# Shaping a minibinder against a sorbose-family IIB protein

The target is a sorbose subfamily IIB component of the phosphotransferase system (PTS) from Holdemania, or possibly one domain of it.

Target sequence: MIRQVSVDDRLLHGQVAFYWTSYYNLDMILVLNDEAANDEFTKMILGLAKPREVRLQIAEVEAGFEIVRRQLESPDNVLIIVGSLFDANQVLEHFRELKTLNLGGLRMRPNGKVLNERTALTSEDIAICRRLLERKITITVRHSPEVAESLLTESVLKQL

Starting binder, 63 residues long: GVDLDKVFARLRRDFPDDDPDFIEEVEREFRRSFKEFARIMGRDYTEEDAYENLKKYKDFYEP

Folding the sequences together gives this model.
């Protein structure tokens, strides 16, 4: 069962992995990121953030679709992490049964608009978010379970 | 091999505004793990490779 699909440009870091693991009682964290999947040092760093009891798998986005398909039918509790809204959109286009997306963190980039202390959205990000909202996908903004969840709505996007 | 003191000196020059206690912690953890990093990367592991990996390591721990 996929408990959350989250966008975080740091992928898996710090105490956040432990908080989400406890919150969802995770069996597995699946990182879908082409660069990470092809970099042994990055895979080792991400492994340092992994809670002991949780399986970590790192795959390229497209190659990871087979893993996602299997986990949708599994009783395991799974968190999917992608590094960008572009990759999140690819996953949600491929798996129409997924109706929610969380924004865990996106650092500032050129021409970005600040959403909160952890997340900034570029014009391309905003366009993706609008398309997802039009598809009735719920977009949440929550960097850890310790903070209140908020919703990214069209009204919020217009204020950016 | 790789001279970690030179690599760390470079990090401090390139990120002079970072909290020095944070940087010291990053360097300590990177040094502790360096033997394993070097073993995985093999004999082609250069000072430039170490510096790029040190930057990734710093980014991972940044609050």

The target's site includes a helical stretch bearing acidic Glu40 and nonpolar Phe41, Met44, Ile45, Leu46, Leu48 and Ala49. Its loops add Arg10, Leu12, His13, Asp39 and Arg107.

Every structure and binding verdict here comes from computation, not experiment. Each mutant is built from, and compared with, the best design so far.

## Helices 2 and 3 of the binder

The starting binder has no reliable placement on the target, so its contacts are unknown. What happens when N53I and K56M make two polar positions in helix 3 nonpolar?

Prediction: The modelled interface deteriorates. This mutant cannot be placed reliably either, leaving no contacts to explain the result.

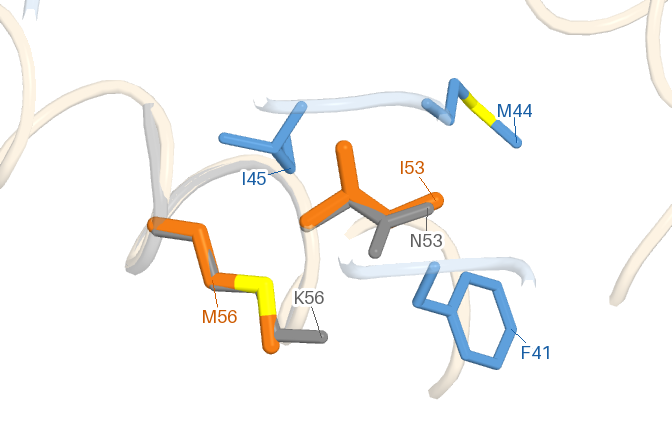
N53I and K56M are overlaid near target Phe41, Met44 and Ile45, with old side chains gray, new ones orange and target residues blue. Here and below, any dashes link polar atoms that lie close in one sampled model; the text goes by what most predictions agree on, which may be fewer bonds.

What about F30Y, which adds a hydroxyl in helix 2, together with E62D, which shortens an acid in the binder's tail?

Prediction: The pair is computed to be unfavorable. The binding geometry remains uncertain, and so does the cause.

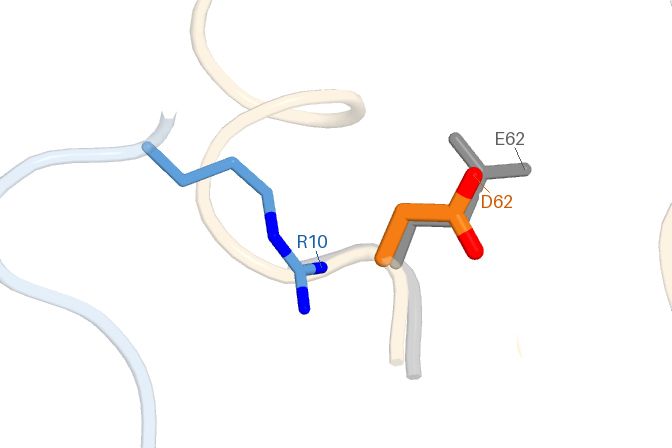
E62D is shown beside target Arg10.

Does it matter if D49E lengthens an acidic side chain in helix 3 by one carbon?

Prediction: The modelled interface improves, and D49E is kept. The binder now adopts a credible pose, but its Glu49 makes no consistent contact with the target. The benefit may be indirect, since glutamate suits helices better than aspartate does.

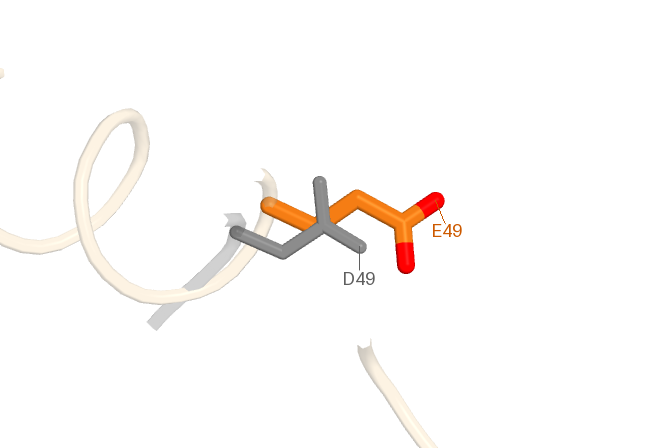
D49E is shown with no target residue near enough to draw.

Binder Tyr57, in helix 3, rests against target Phe41 and Ile45. How does the larger ring of Y57W fare?

Prediction: Predicted affinity increases sharply, and Y57W is carried forward. The tryptophan keeps both contacts and also reaches target Leu48, probably covering more of this nonpolar surface.

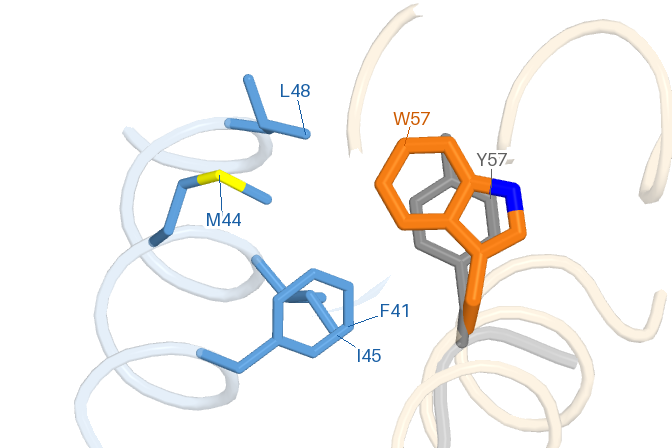
Y57W appears with target Phe41, Met44, Ile45 and Leu48.

Binder Phe37, in helix 2, lies against target Glu40, Phe41 and Met44, while binder Asn53 meets that same Phe41. What follows from F37I with N53S?

Prediction: The pair is predicted to destabilize the complex greatly, and no dependable pose remains. Both side chains shrink, which may leave target Phe41 poorly covered, but their effects cannot be separated.

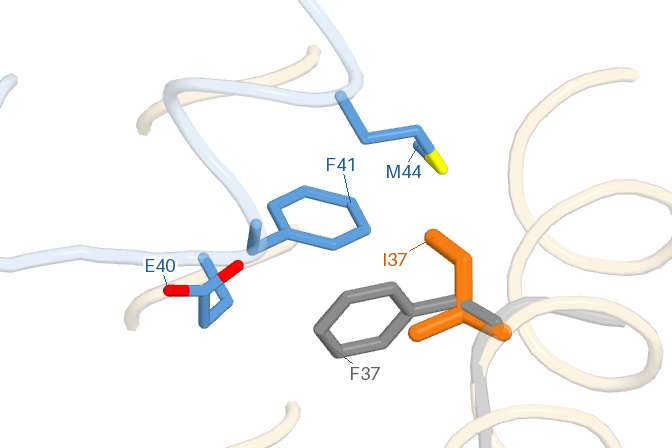
F37I is overlaid near target Glu40, Phe41 and Met44.

## The arginine loops and the target helix

Binder Asp59, in helix 3, forms a salt bridge with target Arg107 and a backbone hydrogen bond to target Arg10. What does the neutral amide of D59Q do?

Prediction: The predicted effect is negative. The glutamine simply rests against target Arg107, which now pairs with binder Glu62. That new salt bridge apparently does not make up for the interactions lost.

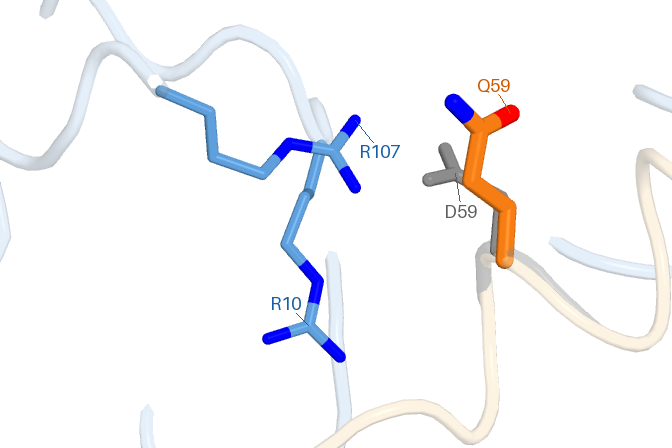
D59Q is shown with target Arg10 and Arg107.

Binder Phe30 touches target Phe41, binder Met41 touches target Glu40, and binder Trp57 spans target Phe41, Ile45 and Leu48. How do F30I, M41N and W57V perform together?

Prediction: The modelled interface deteriorates severely, and the binder's placement becomes uncertain. Removing two aromatic rings plausibly strips away packing, although no single substitution can be blamed.

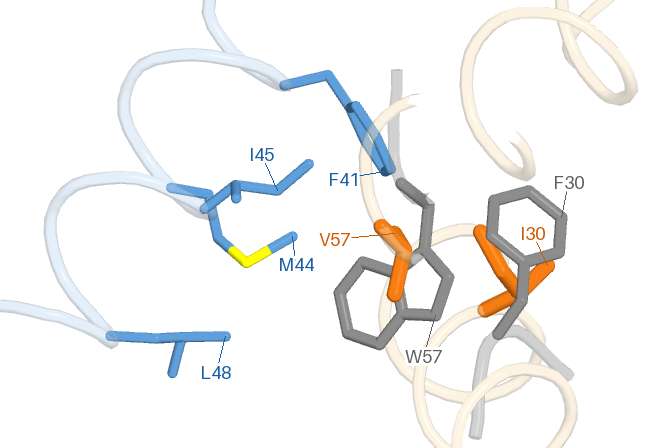
W57V and F30I appear with target Phe41, Met44, Ile45 and Leu48.

Binder Phe37 and Met41 both contact target Glu40, and binder Glu62 makes a backbone hydrogen bond to target Arg10. What is the effect of combining F37Y, M41K and E62Q?

Prediction: The combination is computed to be strongly unfavorable. It adds a positive charge and removes a negative one, but without a trustworthy pose the cause stays unresolved.

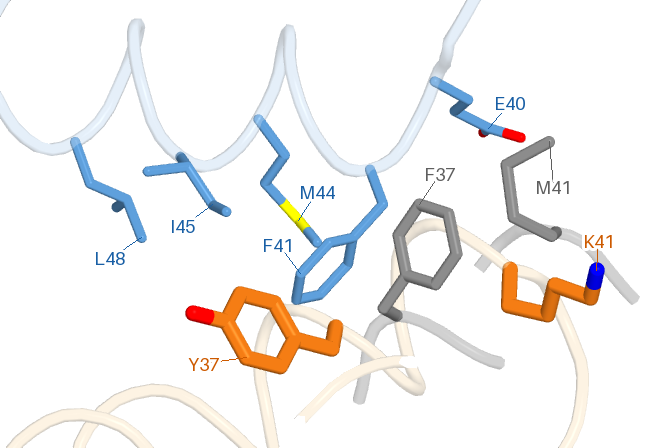
F37Y and M41K are shown near target Glu40, Phe41 and Met44.

Binder Ser33, in helix 2, has no lasting target contact, and binder Tyr61, in helix 3, only grazes target Arg10 and Leu48. Where do S33L and Y61K lead?

Prediction: They are predicted to stabilize the complex, and both are kept. Binder Leu33 settles against target Met44, while binder Lys61 just brushes target Arg10. Elsewhere, target Phe41 gains binder Lys56 and loses binder Phe34, and binder Phe60 leaves target His13. The new nonpolar contact at position 33 may account for the gain, though this pair alone cannot show it.

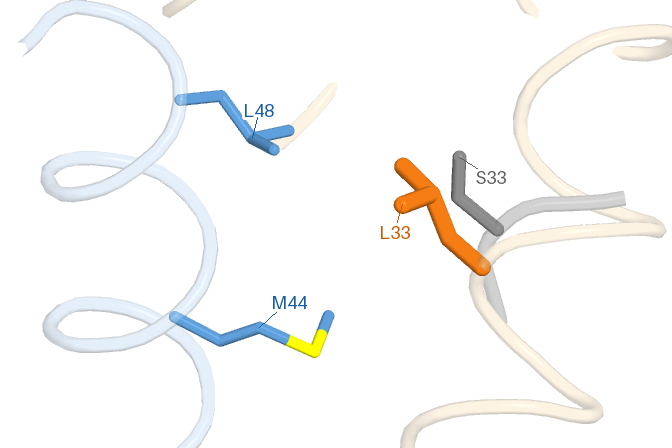
S33L appears beside target Met44 and Leu48.

With binder Leu33 now lying on target Met44, what happens when L33K puts a long, charged side chain there?

Prediction: Predicted affinity decreases steeply. The lysine finds no stable partner, although binder Phe60 picks up target Leu48. Serine also failed to engage here, suggesting that target Met44 favors a nonpolar neighbor.

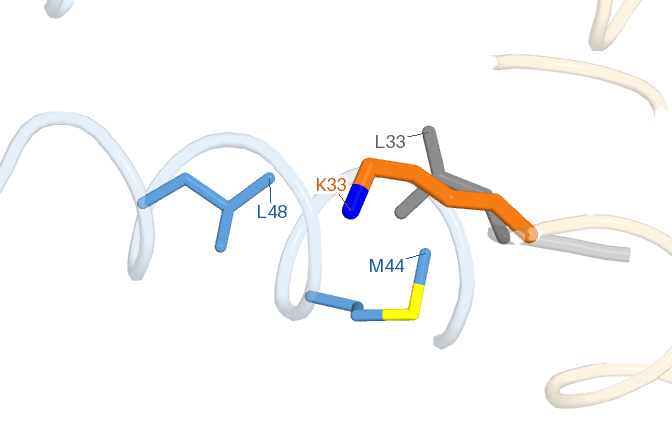
L33K appears beside target Met44 and Leu48.

## Along helix 3

Binder Asp59 bonds to target Arg10 and Arg107, and binder Phe60 sits on target Ile45 and Ala49. How does the complex respond to D59S with F60K?

Prediction: The predicted effect is strongly negative. The serine makes a backbone hydrogen bond to target Arg107. The lysine makes one to target Arg10, bonds to the backbone of target Leu12 and touches target Ile45. These bonds probably cannot repay the loss of a salt bridge and an aromatic ring, especially with positive charge added near two arginines.

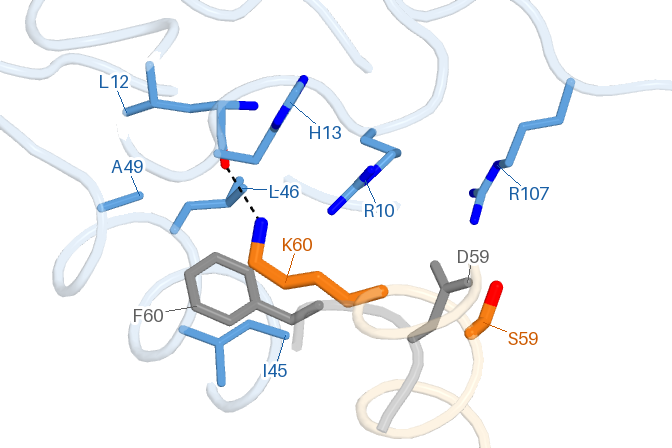
F60K and D59S are shown with target Arg10, Leu12, Ile45, Ala49 and Arg107.

Binder Trp57 covers target Phe41, Ile45 and Leu48. What comes of W57L, which offers a smaller nonpolar side chain?

Prediction: The modelled interface deteriorates. The leucine only skims target Phe41 and Ile45, and binder Lys56 loses its contact with the former. Binder Leu33 and Phe60 reach target Leu48, but seemingly cannot replace the broad ring.

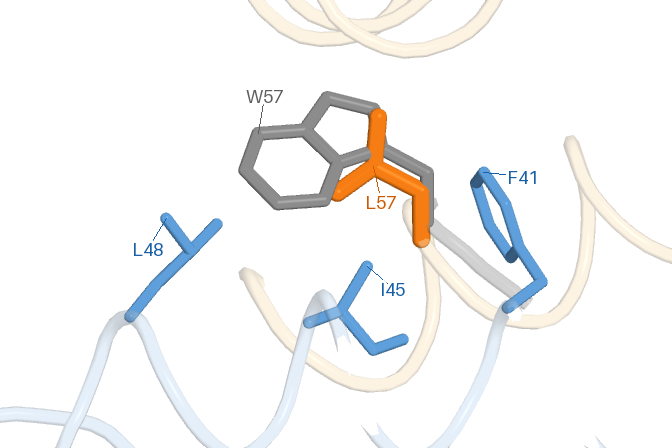
W57L is shown against target Phe41, Ile45 and Leu48.

Binder Phe30 and Lys56 both lean on target Phe41, and the lysine also forms a salt bridge with target Asp39. What do F30D and K56R bring?

Prediction: They are predicted to destabilize the complex severely, leaving no convincing pose. Arginine preserves the positive charge, so an acid beside a nonpolar patch is the likelier culprit, but neither is tested alone.

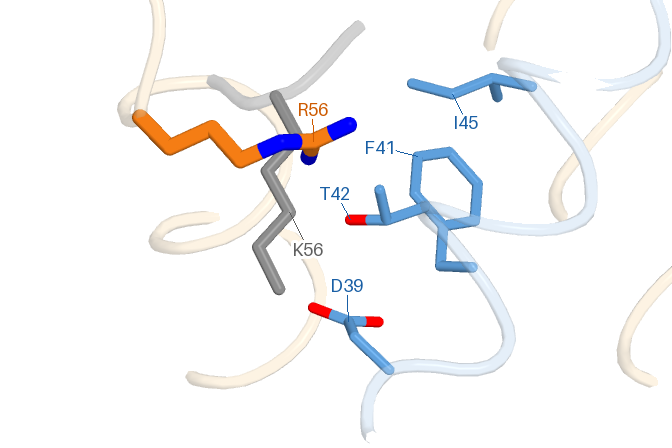
K56R is overlaid near target Asp39, Phe41, Thr42 and Ile45.

Binder Phe60 contacts target Ile45 and Ala49, while binder Glu62 has its backbone bond to target Arg10. How does F60P fare alongside E62D?

Prediction: Predicted affinity decreases greatly, and the binder can no longer be placed with confidence. Proline removes both the aromatic ring and a backbone hydrogen bond donor, so it may disturb the end of helix 3.

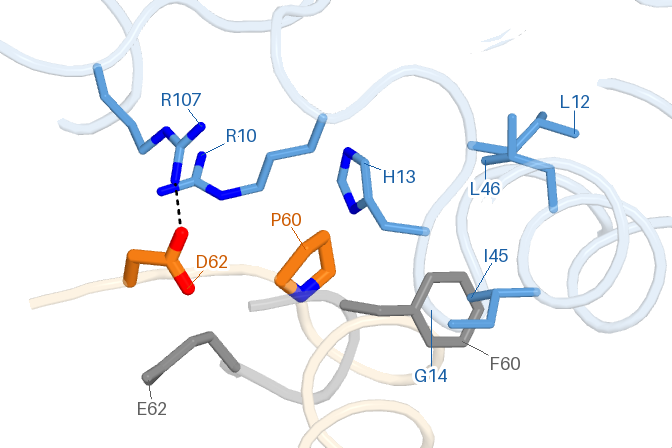
F60P and E62D appear with target Arg10, Leu12, His13, Ile45 and Arg107.

Back at binder Trp57, over target Phe41, Ile45 and Leu48, what does the branched side chain of W57I do?

Prediction: It is computed to be highly unfavorable. The isoleucine retains target Phe41 and Ile45 but misses Leu48, which binder Phe60 now meets. Target Phe41 also exchanges binder Lys56 for Leu33. Tyrosine, leucine and isoleucine all miss target Leu48 from this position, so reach and breadth appear to matter beyond hydrophobicity alone.

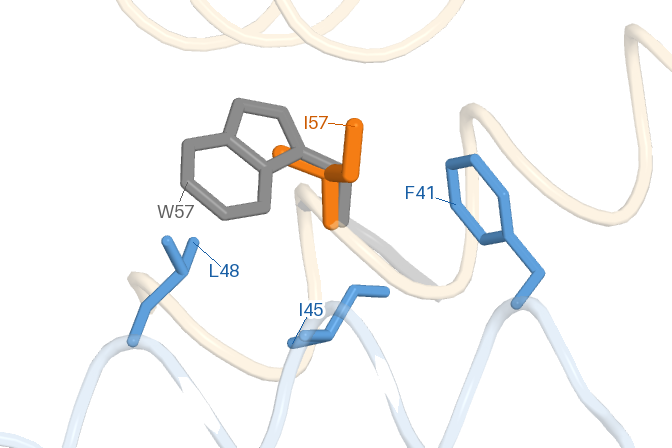
W57I is shown against target Phe41, Ile45 and Leu48.

## Helix 2 and the tail

Binder Phe30 touches target Phe41, binder Arg32 has no regular target partner, and binder Phe37 meets target Glu40, Phe41 and Met44. What results from F30A, R32P and F37Y together?

Prediction: The predicted effect is positive, and all three are carried forward. The tyrosine keeps the same three partners, while the alanine and proline make no persistent target contact. Binder Phe34 regains target Phe41, and binder Glu36 and Ile40 reach target Met44. A smaller side chain and a helix-bending proline may let helix 2 settle differently, but the credit belongs to the set.

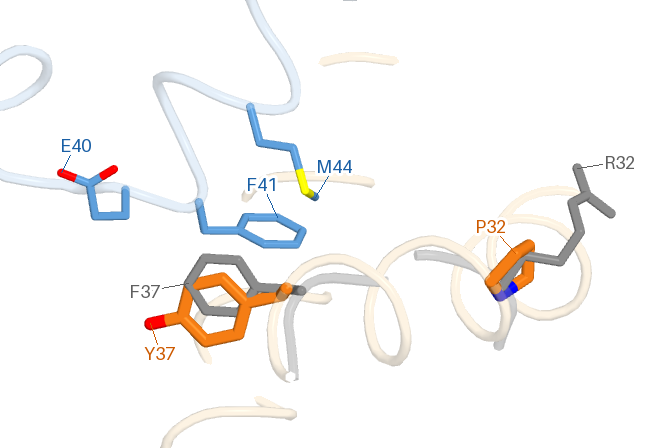
F37Y and R32P appear with target Glu40, Phe41 and Met44.

Binder Glu62 engages target Arg10 through a backbone hydrogen bond. Does exchanging its side chain in E62Y make a difference?

Prediction: The modelled interface deteriorates sharply. The tyrosine hardly meets target Arg10, binder Pro63 loses its own backbone bond to that residue, and binder Ile40 leaves target Met44. Glutamate may help position the tail near the positively charged loops.

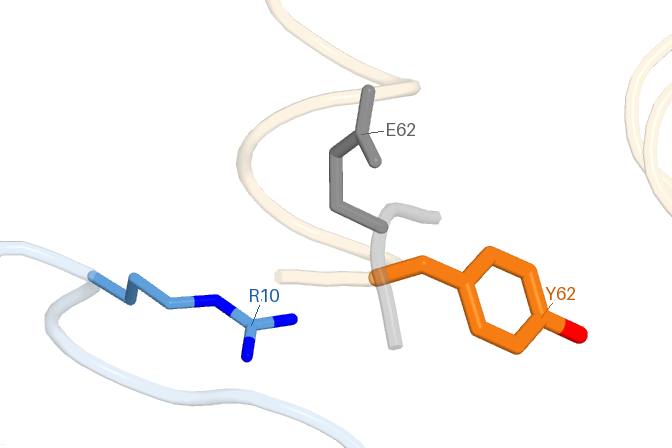
E62Y is shown beside target Arg10.

Binder Pro16, in a loop, and Glu24, in helix 2, lack regular target contacts, whereas binder Tyr37 lies on target Glu40, Phe41 and Met44. What happens with P16A, E24A and Y37F?

Prediction: Predicted affinity decreases. The phenylalanine touches the same three residues, so the contacts offer no explanation. The missing hydroxyl or either alanine could be responsible.

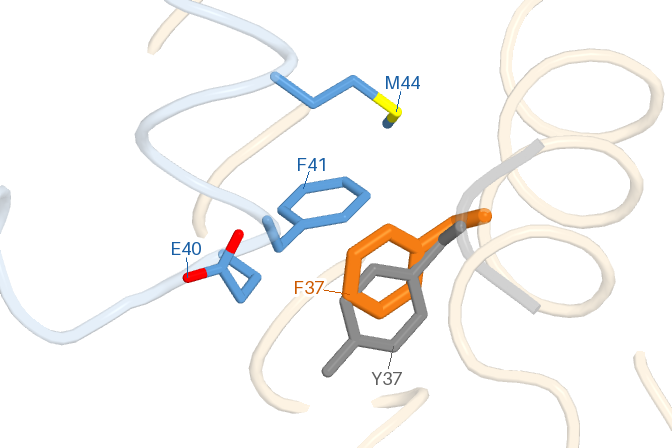
Y37F appears with target Glu40, Phe41 and Met44.

Binder Leu33, Phe34 and Glu62 engage target Met44, Phe41 and Arg10, respectively. How do L33I, F34D and E62D fare as a group?

Prediction: The group is computed to be very unfavorable. The isoleucine trades target Met44 for Phe41 and Leu48, and binder Asp34 makes no lasting target contact. Binder Asp62 keeps the backbone bond to target Arg10, but binder Pro63 loses its bond. Replacing a packed ring with an acid is a plausible cost, though all three may contribute.

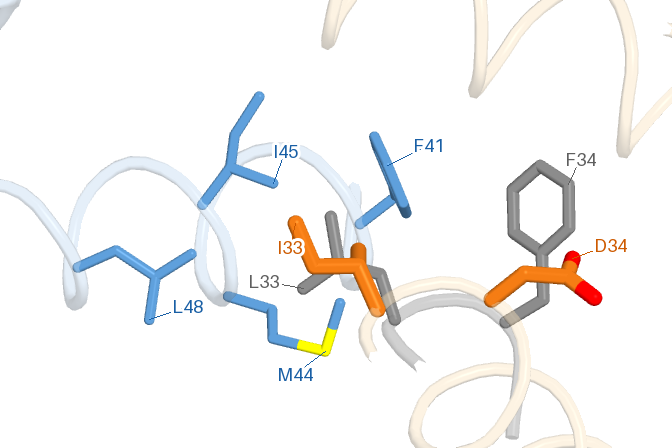
L33I and F34D are shown with target Phe41, Met44, Ile45 and Leu48.

## The whole interface

The best design overall carries F30A, R32P, S33L, F37Y, D49E, Y57W and Y61K. Its modelled interface is far better than that of the starting binder and is predicted with confidence.

Final sequence: GVDLDKVFARLRRDFPDDDPDFIEEVEREARPLFKEYARIMGRDYTEEEAYENLKKWKDFKEP

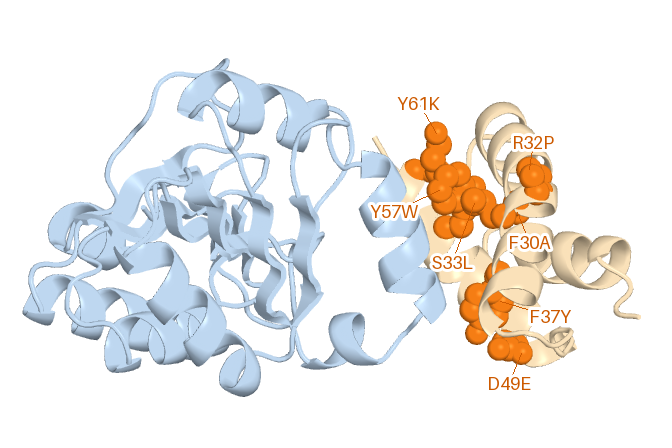
The whole complex shows the target in pale blue and the binder in pale orange, with side chains that differ from the start as orange spheres.

The predictions favor a binder that covers the target's nonpolar helix with broad side chains. Tryptophan is the best residue tried at binder position 57, spanning target Phe41, Ile45 and Leu48, and leucine at position 33 suits target Met44. Combined substitutions also suggest keeping aromatic rings at binder positions 34 and 37, against target Phe41, and at 60, against target Ile45, Leu46 and Ala49.

Around that patch, the predictions favor complementary polar groups. Binder Asp59 pairs with target Arg107, binder Lys56 pairs with target Asp39, and a tail containing Glu62 makes backbone hydrogen bonds to target Arg10. Glutamate is preferred to aspartate at binder position 49, despite having no regular target partner.

The predictions argue against smaller side chains at binder position 57, lysine at 33, and giving up the acids at 59 and 62. Less certainly, because these came with other substitutions, they disfavor aspartate at 30 or 34, isoleucine at 37, and lysine or proline at 60.